Mutational analysis of a minibinder against a DUF732 domain-containing protein

The starting design was a helical minibinder of 64 residues, modeled against a largely helical face of a DUF732 domain-containing protein from Actinomycetes.

Target sequence: MKNRCGAAASAVLTVMSIGWATPAHADVDTDFANTLHGFGIYGQRDYNAWLAKIACRRLSTGVDADASQSAVFLSRNLARTMNTGQVWQFLGTAVSLYCPQHTAALAEMSGDRR

Starting binder sequence: SLVKRILESKKFKKMAEENKDDPAMQKFVKFLDKLDNGEEMDEGSEDYSVLKDMAIQFAEDYLQ

This is the structural model for those sequences.
Amino acid sequence: MKNRCGAAASAVLTVMSIGWATPAHADVDTDFANTLHGFGIYGQRDYNAWLAKIACRRLSTGVDADASQSAVFLSRNLARTMNTGQVWQFLGTAVSLYCPQHTAALAEMSGDRR
Amino acid sequence: SLVKRILESKKFKKMAEENKDDPAMQKFVKFLDKLDNGEEMDEGSEDYSVLKDMAIQFAEDYLQ
């Protein structure tokens, strides 16, 4: 643990070198899988993580112009076993864990009901 | 090429086998095979855009 950004000089000298590591938190793909499982969405951890990052990439590059287009794409091409609600649960969780900068776009799309 | 690197990787072979019944994986495998064989594809289609993003993301996640 030698990567002390040289910043041990913060004003909190009494707590140096303790407790800032979150060693289990680095496994976001497992967190994603566990959350999906709670929605009844099953499948291979790495496969679902890969699909989630594809959705994030498409939103970030603008290939999917909004979350509604991303959800349609998922439902027609990537999510053969998920119903419409589960597709939105998948997408919302994926954005939350892998591309949280797009969370506001999801809130805007929830108003596009029919 | 990127396509050959994906096709030859242990990760892809495992993932393709584990998800062989998934239509998205089936399309992805066919896409990679067509590119590897030099087959002409409609690069303006939505399917091509999706499958290209899948390949790029796979390389970023699993090939280094």

Binder helices 2, 3 and 4 converged on target Trp50, surrounding it with Met15, Met25, Phe28, Met54, Gln57, Phe58 and Tyr62. The loop before helix 3 lay against target Tyr47 and Arg80, while Asp53, Glu60 and Asp61 of binder helix 4 formed salt bridges with target Arg58, Arg57 and Lys53, respectively. All structures and binding outcomes described here were predictions, with no experimental measurements behind them. Each step mutated the best design so far, termed the parent.

Step 1. Ala24Tyr, Phe28His and Gln57Arg were made together. Binder Ala24 had rested on target Leu78, Phe28 on target Trp50, and Gln57 across target Trp50, Lys53 and Ile54. Judged against the parent, the set conferred greatly diminished predicted binding. No reliable bound arrangement emerged. Crowding at position 24, lost hydrophobicity at 28 and a positive charge facing basic target residues were all plausible causes.

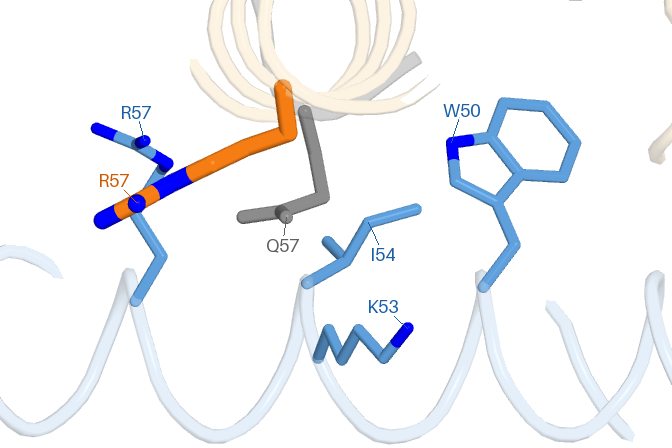
Gln57Arg, overlaid on the parent's pose, with the old side chain in gray, the new one in orange, and target Trp50, Lys53, Ile54 and Arg57 in blue. In every panel, a dashed line is a polar contact in that particular model; the text goes by what most predictions agree on, which may be fewer bonds.

Step 2. Met25Ser replaced a residue touching target Tyr47 and Trp50, while Ile56Pro and Glu60Leu replaced a packing partner and a salt-bridge partner of target Arg57. Carrying these mutations, the binder was expected to attach far less firmly. It could not be placed with confidence. Proline may have disrupted helix 4, although its effect was not isolated.

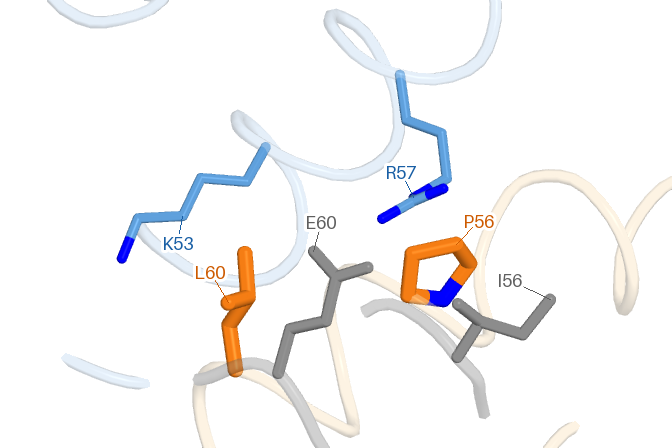
Glu60Leu and Ile56Pro, overlaid on the parent's pose, near target Lys53 and Arg57.

Step 3. Asp47Ala altered a helix 4 residue that only grazed target Asn77. When it was introduced into the parent, predicted binding was severely weakened. No dependable complex was obtained, and so marginal a contact did not explain the loss.

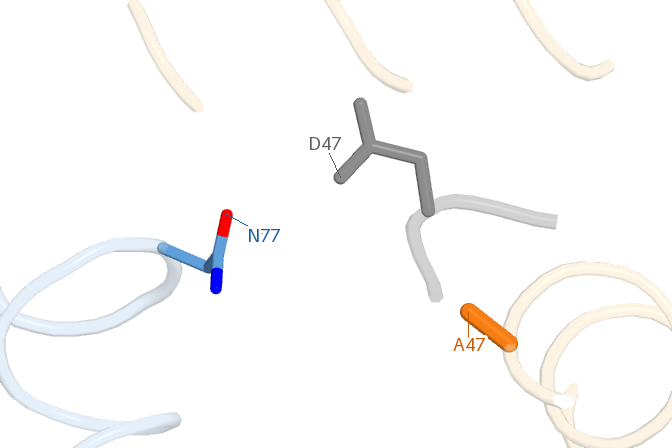
Asp47Ala, overlaid on the parent's pose, near target Asn77.

Step 4. Glu18Asp, Lys27Ile and Phe58Arg changed residues that had, respectively, leaned on target Gln44, brushed target Asn77 and packed against target Trp50. Relative to the parent, they conferred much poorer computed binding. The binder's position became uncertain. Placing arginine in the hydrophobic cluster around the tryptophan was one likely cost, but the other mutations may have contributed.

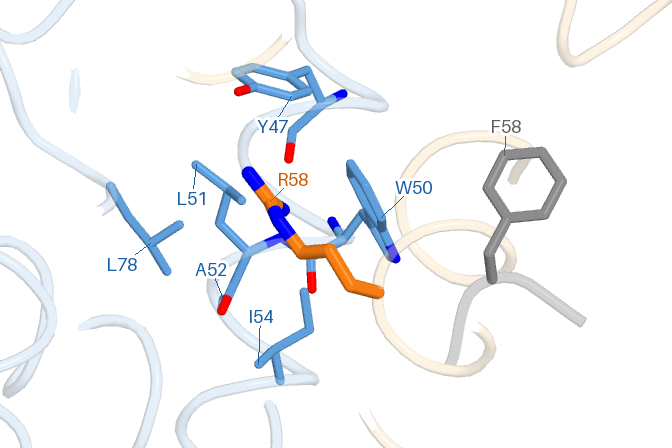
Phe58Arg, overlaid on the parent's pose, with target Tyr47, Trp50, Leu51, Ala52, Ile54 and Leu78.

Step 5. Asp21Asn neutralized a loop residue whose backbone hydrogen-bonded to target Arg80. With this mutation, the binder was predicted to attach about as firmly, and the parent was retained. The asparagine made no persistent target contact, suggesting that the original bond contributed little.

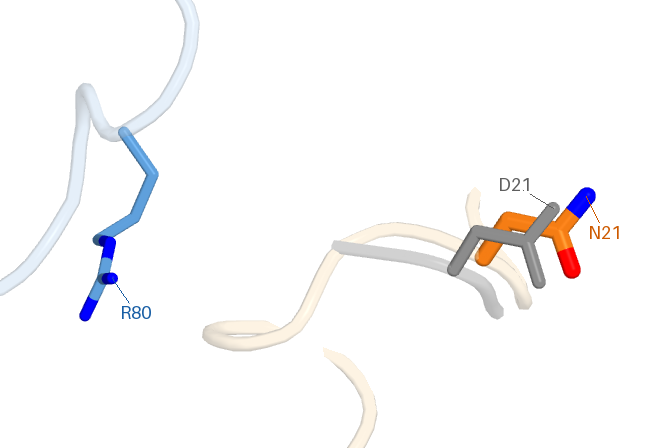
Asp21Asn beside target Arg80.

Step 6. Lys11Thr, Asp22Asn and Gln57Glu were combined. Binder Lys11 had paired with target Asp46, Asp22 had hydrogen-bonded to target Tyr47, and Gln57 had covered target Trp50, Lys53 and Ile54. On their introduction, modeled binding was weakened. Binder Thr11 lost contact and Asn22 kept only its packing. Glu57 kept its packing and bridged to target Arg57, but the salt bridge from binder Asp61 to target Lys53 disappeared. The polar losses probably outweighed the gain.

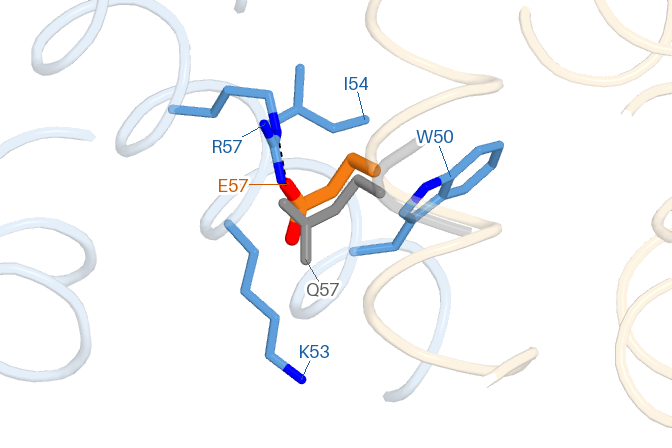
Gln57Glu with target Trp50, Lys53, Ile54 and Arg57.

Step 7. Ala24Gly removed the methyl group that touched target Leu78 from early in helix 3. Compared with the parent, it conferred improved predicted binding and was carried forward. The glycine formed a backbone-to-backbone hydrogen bond with target Asn77, against which binder Pro23 now packed. A closer main-chain approach apparently compensated for losses elsewhere, including the hydrogen bond from binder Asp22 to target Tyr47.

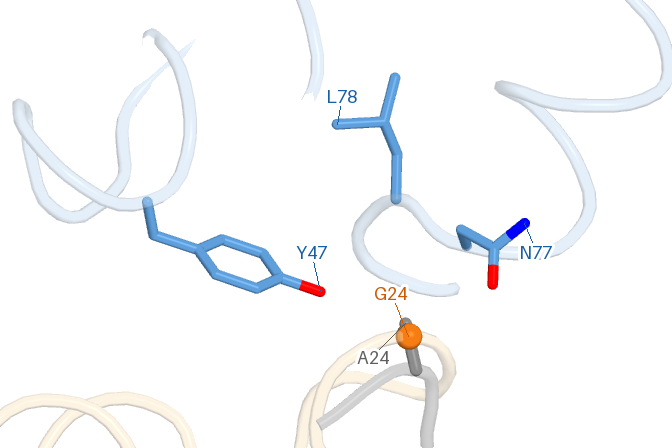
Ala24Gly with target Tyr47, Asn77 and Leu78.

Step 8. Asp61Gly removed a helix 4 side chain that lay against target Lys53 in a salt bridge. Bearing this mutation, the binder was expected to hold much less firmly. The glycine made no lasting contact, and distant binder Pro23 and Gly24 lost their hold on target Asn77. The charge pair may have anchored the whole binder, although glycine could also have loosened the helix.

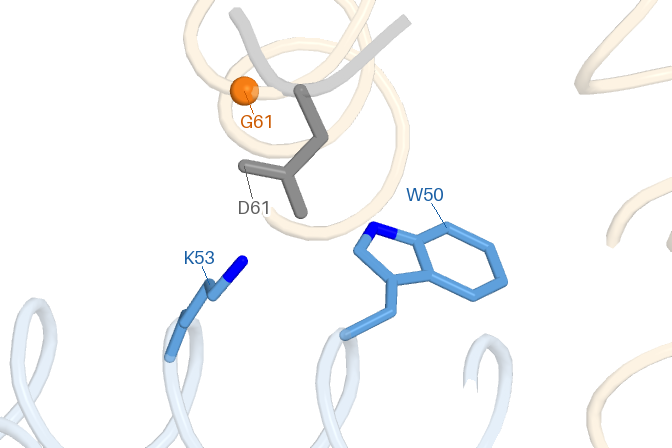
Asp61Gly near target Trp50 and Lys53.

Step 9. Asp22Met changed a loop residue that still touched target Tyr47 but no longer hydrogen-bonded to it. When it entered the parent, predicted binding was greatly improved, and the variant became the new parent. Methionine reached both target Tyr47 and Ala79, and binder Glu18 gained a hydrogen bond to target Gln44. A flexible nonpolar chain probably suited this ring and methyl group better than a carboxylate, which is costly to strip of water.

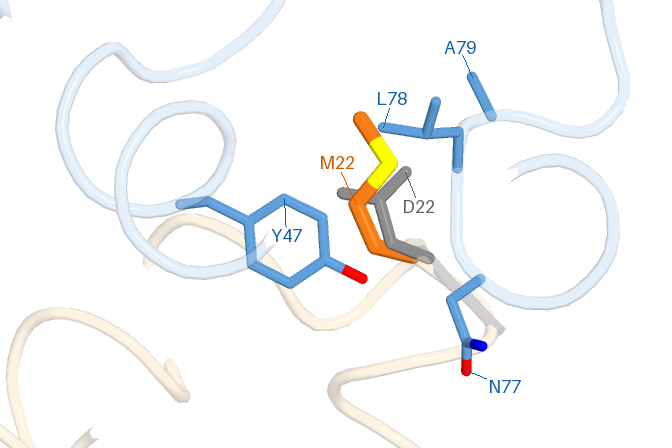
Asp22Met with target Tyr47, Asn77, Leu78 and Ala79.

Step 10. Ile56Glu replaced a helix 4 residue by then in only glancing contact with target Arg57. Judged against the parent, it conferred essentially no change in predicted binding and was not kept. The glutamate formed a salt bridge with that arginine, perhaps a redundant one given binder Glu60.

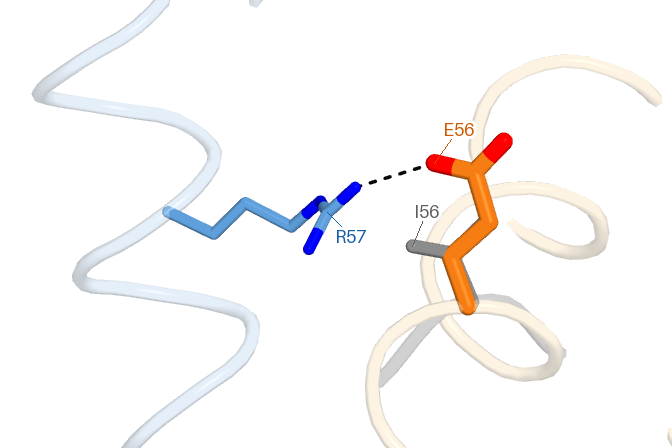
Ile56Glu beside target Arg57.

Step 11. Ser49Thr, Ile56Glu and Tyr62His altered residues that lightly touched the target, the first at Arg58 and Val63, the second at Arg57, and the third at Asp46 and Trp50. Carrying all three, the binder was predicted to attach with similar firmness, so the parent stood. Binder Thr49 packed against target Val63, Glu56 again paired with target Arg57, and His62 had no stable partner. These peripheral changes seemed either minor or mutually offsetting.

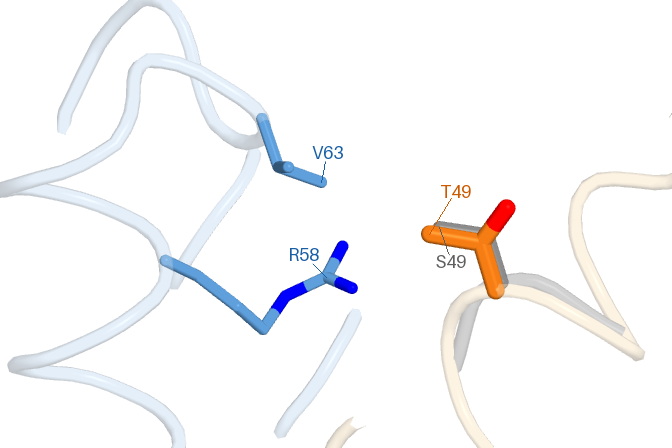
Ser49Thr near target Arg58 and Val63.

Step 12. Phe28Ile exchanged a helix 3 ring resting on target Trp50 for a branched aliphatic chain. Once it was introduced, computed binding was weakened. Isoleucine still met the tryptophan, now joined by binder Phe12, but binder Lys11 lost its salt bridge to target Asp46 and Met25 its backbone hydrogen bond to target Tyr47. Repacking around the smaller residue may have displaced these polar groups.

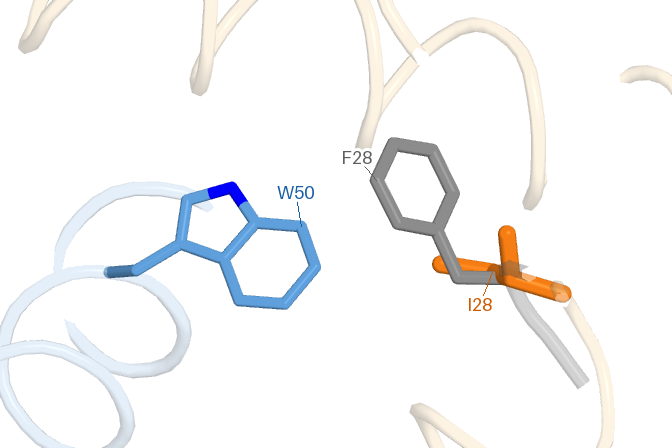
Phe28Ile against target Trp50.

Step 13. Met15Phe, Glu18Lys and Leu51Gly came together. Binder Met15 had contacted target Asp46, Tyr47 and Trp50, Glu18 had hydrogen-bonded to target Gln44, and Leu51 had no consistent target contact. Relative to the parent, they conferred improved predicted binding, and all were carried forward. Phenylalanine kept the methionine's partners, lysine only skimmed target Gln44, and glycine remained uninvolved, while binder Glu46 and Ser49 gained polar bonds to target Arg58. Aromatic packing or a resettled helix 4 could have been responsible, and no single mutation could be credited.

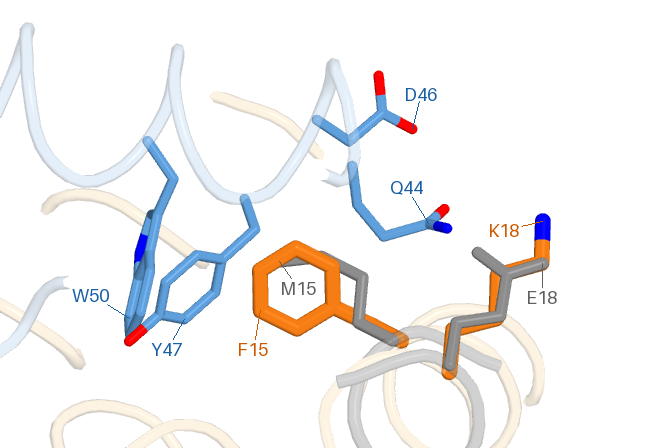
Met15Phe and Glu18Lys with target Gln44, Asp46, Tyr47 and Trp50.

Step 14. Phe15Ile, Ser49Glu and Gln57Asp replaced, in order, the ring on target Asp46, Tyr47 and Trp50, a hydrogen-bond partner of target Arg58, and the glutamine spanning target Trp50, Lys53, Ile54 and Arg57. So mutated, the binder was expected to attach far less firmly. Isoleucine missed target Tyr47, and both binder Glu49 and Glu46 lacked bonds to target Arg58. Aspartate bridged to target Arg57 but lost target Lys53 and Ile54. Shorter reach at positions 15 and 57 probably contributed.

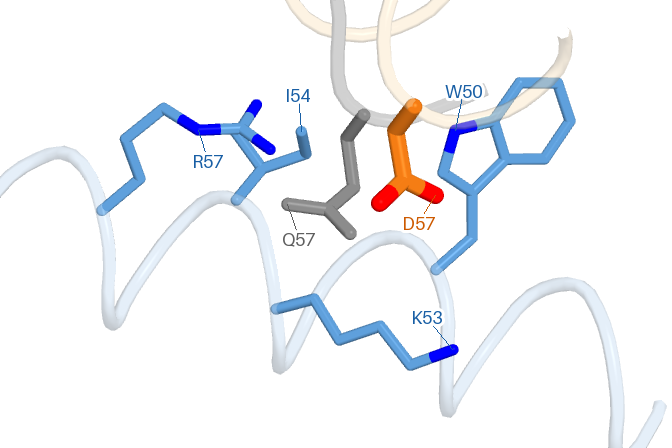
Gln57Asp with target Trp50, Lys53, Ile54 and Arg57.

Step 15. Gly24Trp placed a large side chain where the binder backbone hydrogen-bonded to target Tyr47 and Asn77. When it was introduced into the parent, modeled binding was sharply weakened. The indole packed against target Tyr47 and Trp50, but the backbone bonds vanished, and binder Phe15, Asn19 and Met22 all left the tyrosine. Its bulk appeared to force a different seating of the binder.

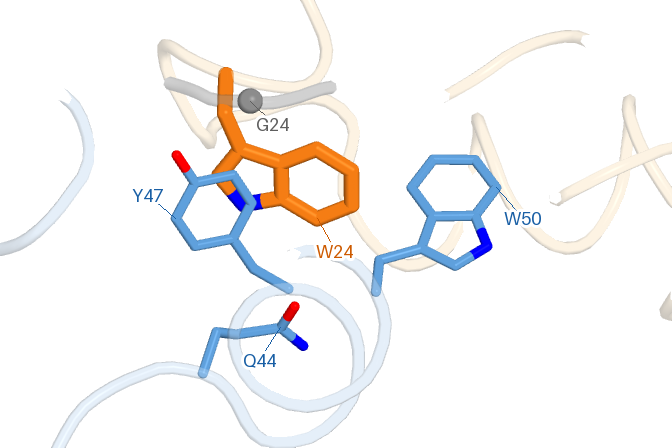
Gly24Trp, with the parent overlaid on the new pose, near target Gln44, Tyr47 and Trp50.

Step 16. Phe15Ile, Gln57Arg and Asp61Ser changed the ring on target Asp46, Tyr47 and Trp50, the glutamine hydrogen-bonded to target Arg57, and the acid paired with target Lys53. Against the parent, they conferred greatly diminished predicted binding. Isoleucine shifted to target Gln44 and serine found no partner. The new arginine touched target Trp50 and Lys53 but lay close to target Arg57, so charge repulsion may have compounded the lost packing and salt bridge.

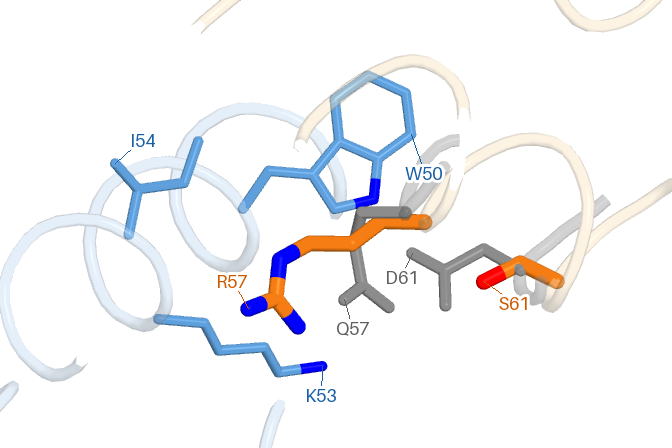
Gln57Arg and Asp61Ser, with the parent overlaid on the new pose, near target Trp50, Lys53 and Ile54.

Step 17. Phe15Tyr added a hydroxyl to the ring lying on target Asp46, Tyr47 and Trp50. Carrying it, the binder was predicted to attach with about equal firmness, and the parent was kept. Tyrosine touched the same residues, suggesting that the ring did the work and the hydroxyl was merely tolerated.

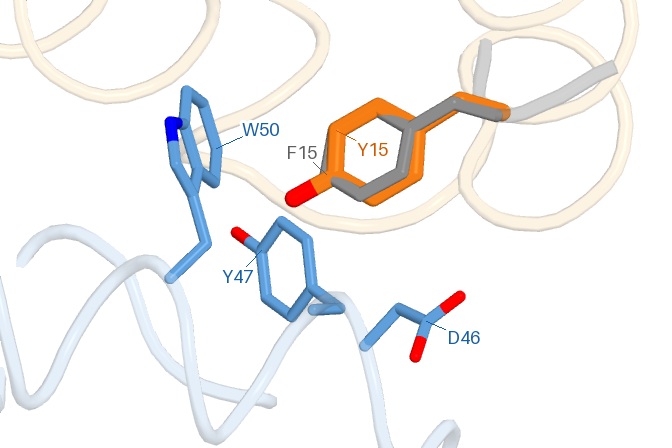
Phe15Tyr with target Asp46, Tyr47 and Trp50.

Step 18. Lys18His, Glu46Tyr and Met54Phe were combined. Binder Lys18 had grazed target Gln44, Glu46 had paired with target Arg58, and Met54 had rested on target Trp50 and Ile54. On their introduction, computed binding was left essentially unchanged, and none was adopted. Histidine remained marginal, tyrosine traded the salt bridge for faint contacts, and phenylalanine additionally reached target Phe73. The extra packing may have balanced the lost charge pair.

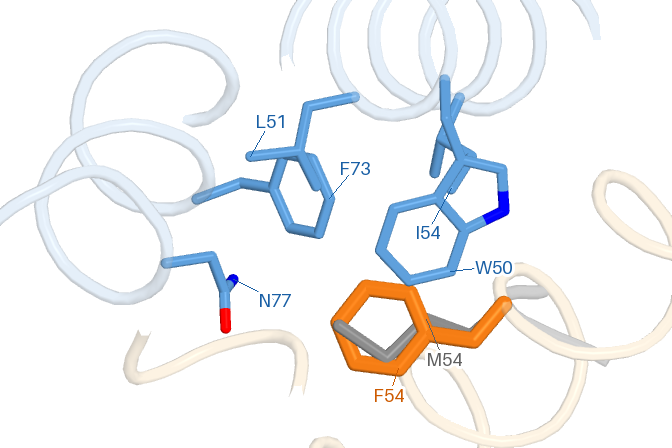
Met54Phe with target Trp50, Leu51, Ile54, Phe73 and Asn77.

The best design overall came from step 13 and carried Met15Phe, Glu18Lys, Asp22Met, Ala24Gly and Leu51Gly. Its interface was modeled with confidence, and its predicted binding was far better than that of the starting design.

Final binder sequence: SLVKRILESKKFKKFAEKNKDMPGMQKFVKFLDKLDNGEEMDEGSEDYSVGKDMAIQFAEDYLQ

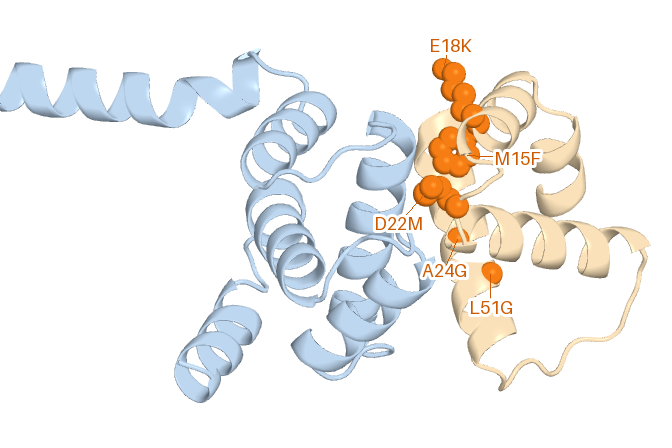
The whole final complex, with the target in pale blue, the binder in pale orange, and side chains that differ from the start as orange spheres.

The predictions favored a binder that enclosed target Tyr47 and Trp50 in nonpolar side chains, with aromatic rings at binder positions 15 and 28, methionine at 22 and a large hydrophobic residue at 54. At position 24 they favored glycine, which let the backbone meet target Asn77. Along the target's basic ridge of Lys53, Arg57 and Arg58, they favored an acidic helix 4, particularly Asp61, with glutamine at 57 supplying both packing and a hydrogen bond. An additional acid at 56 brought no predicted benefit.

The changes to avoid, on the evidence of single mutations, were bulk at binder position 24, isoleucine in place of the ring at 28, and removal of Asp61 or Asp47, despite the latter's slight contact. Combined mutations argued more tentatively against arginine at binder positions 57 or 58, shorter side chains at 15 and 57, and proline within helix 4.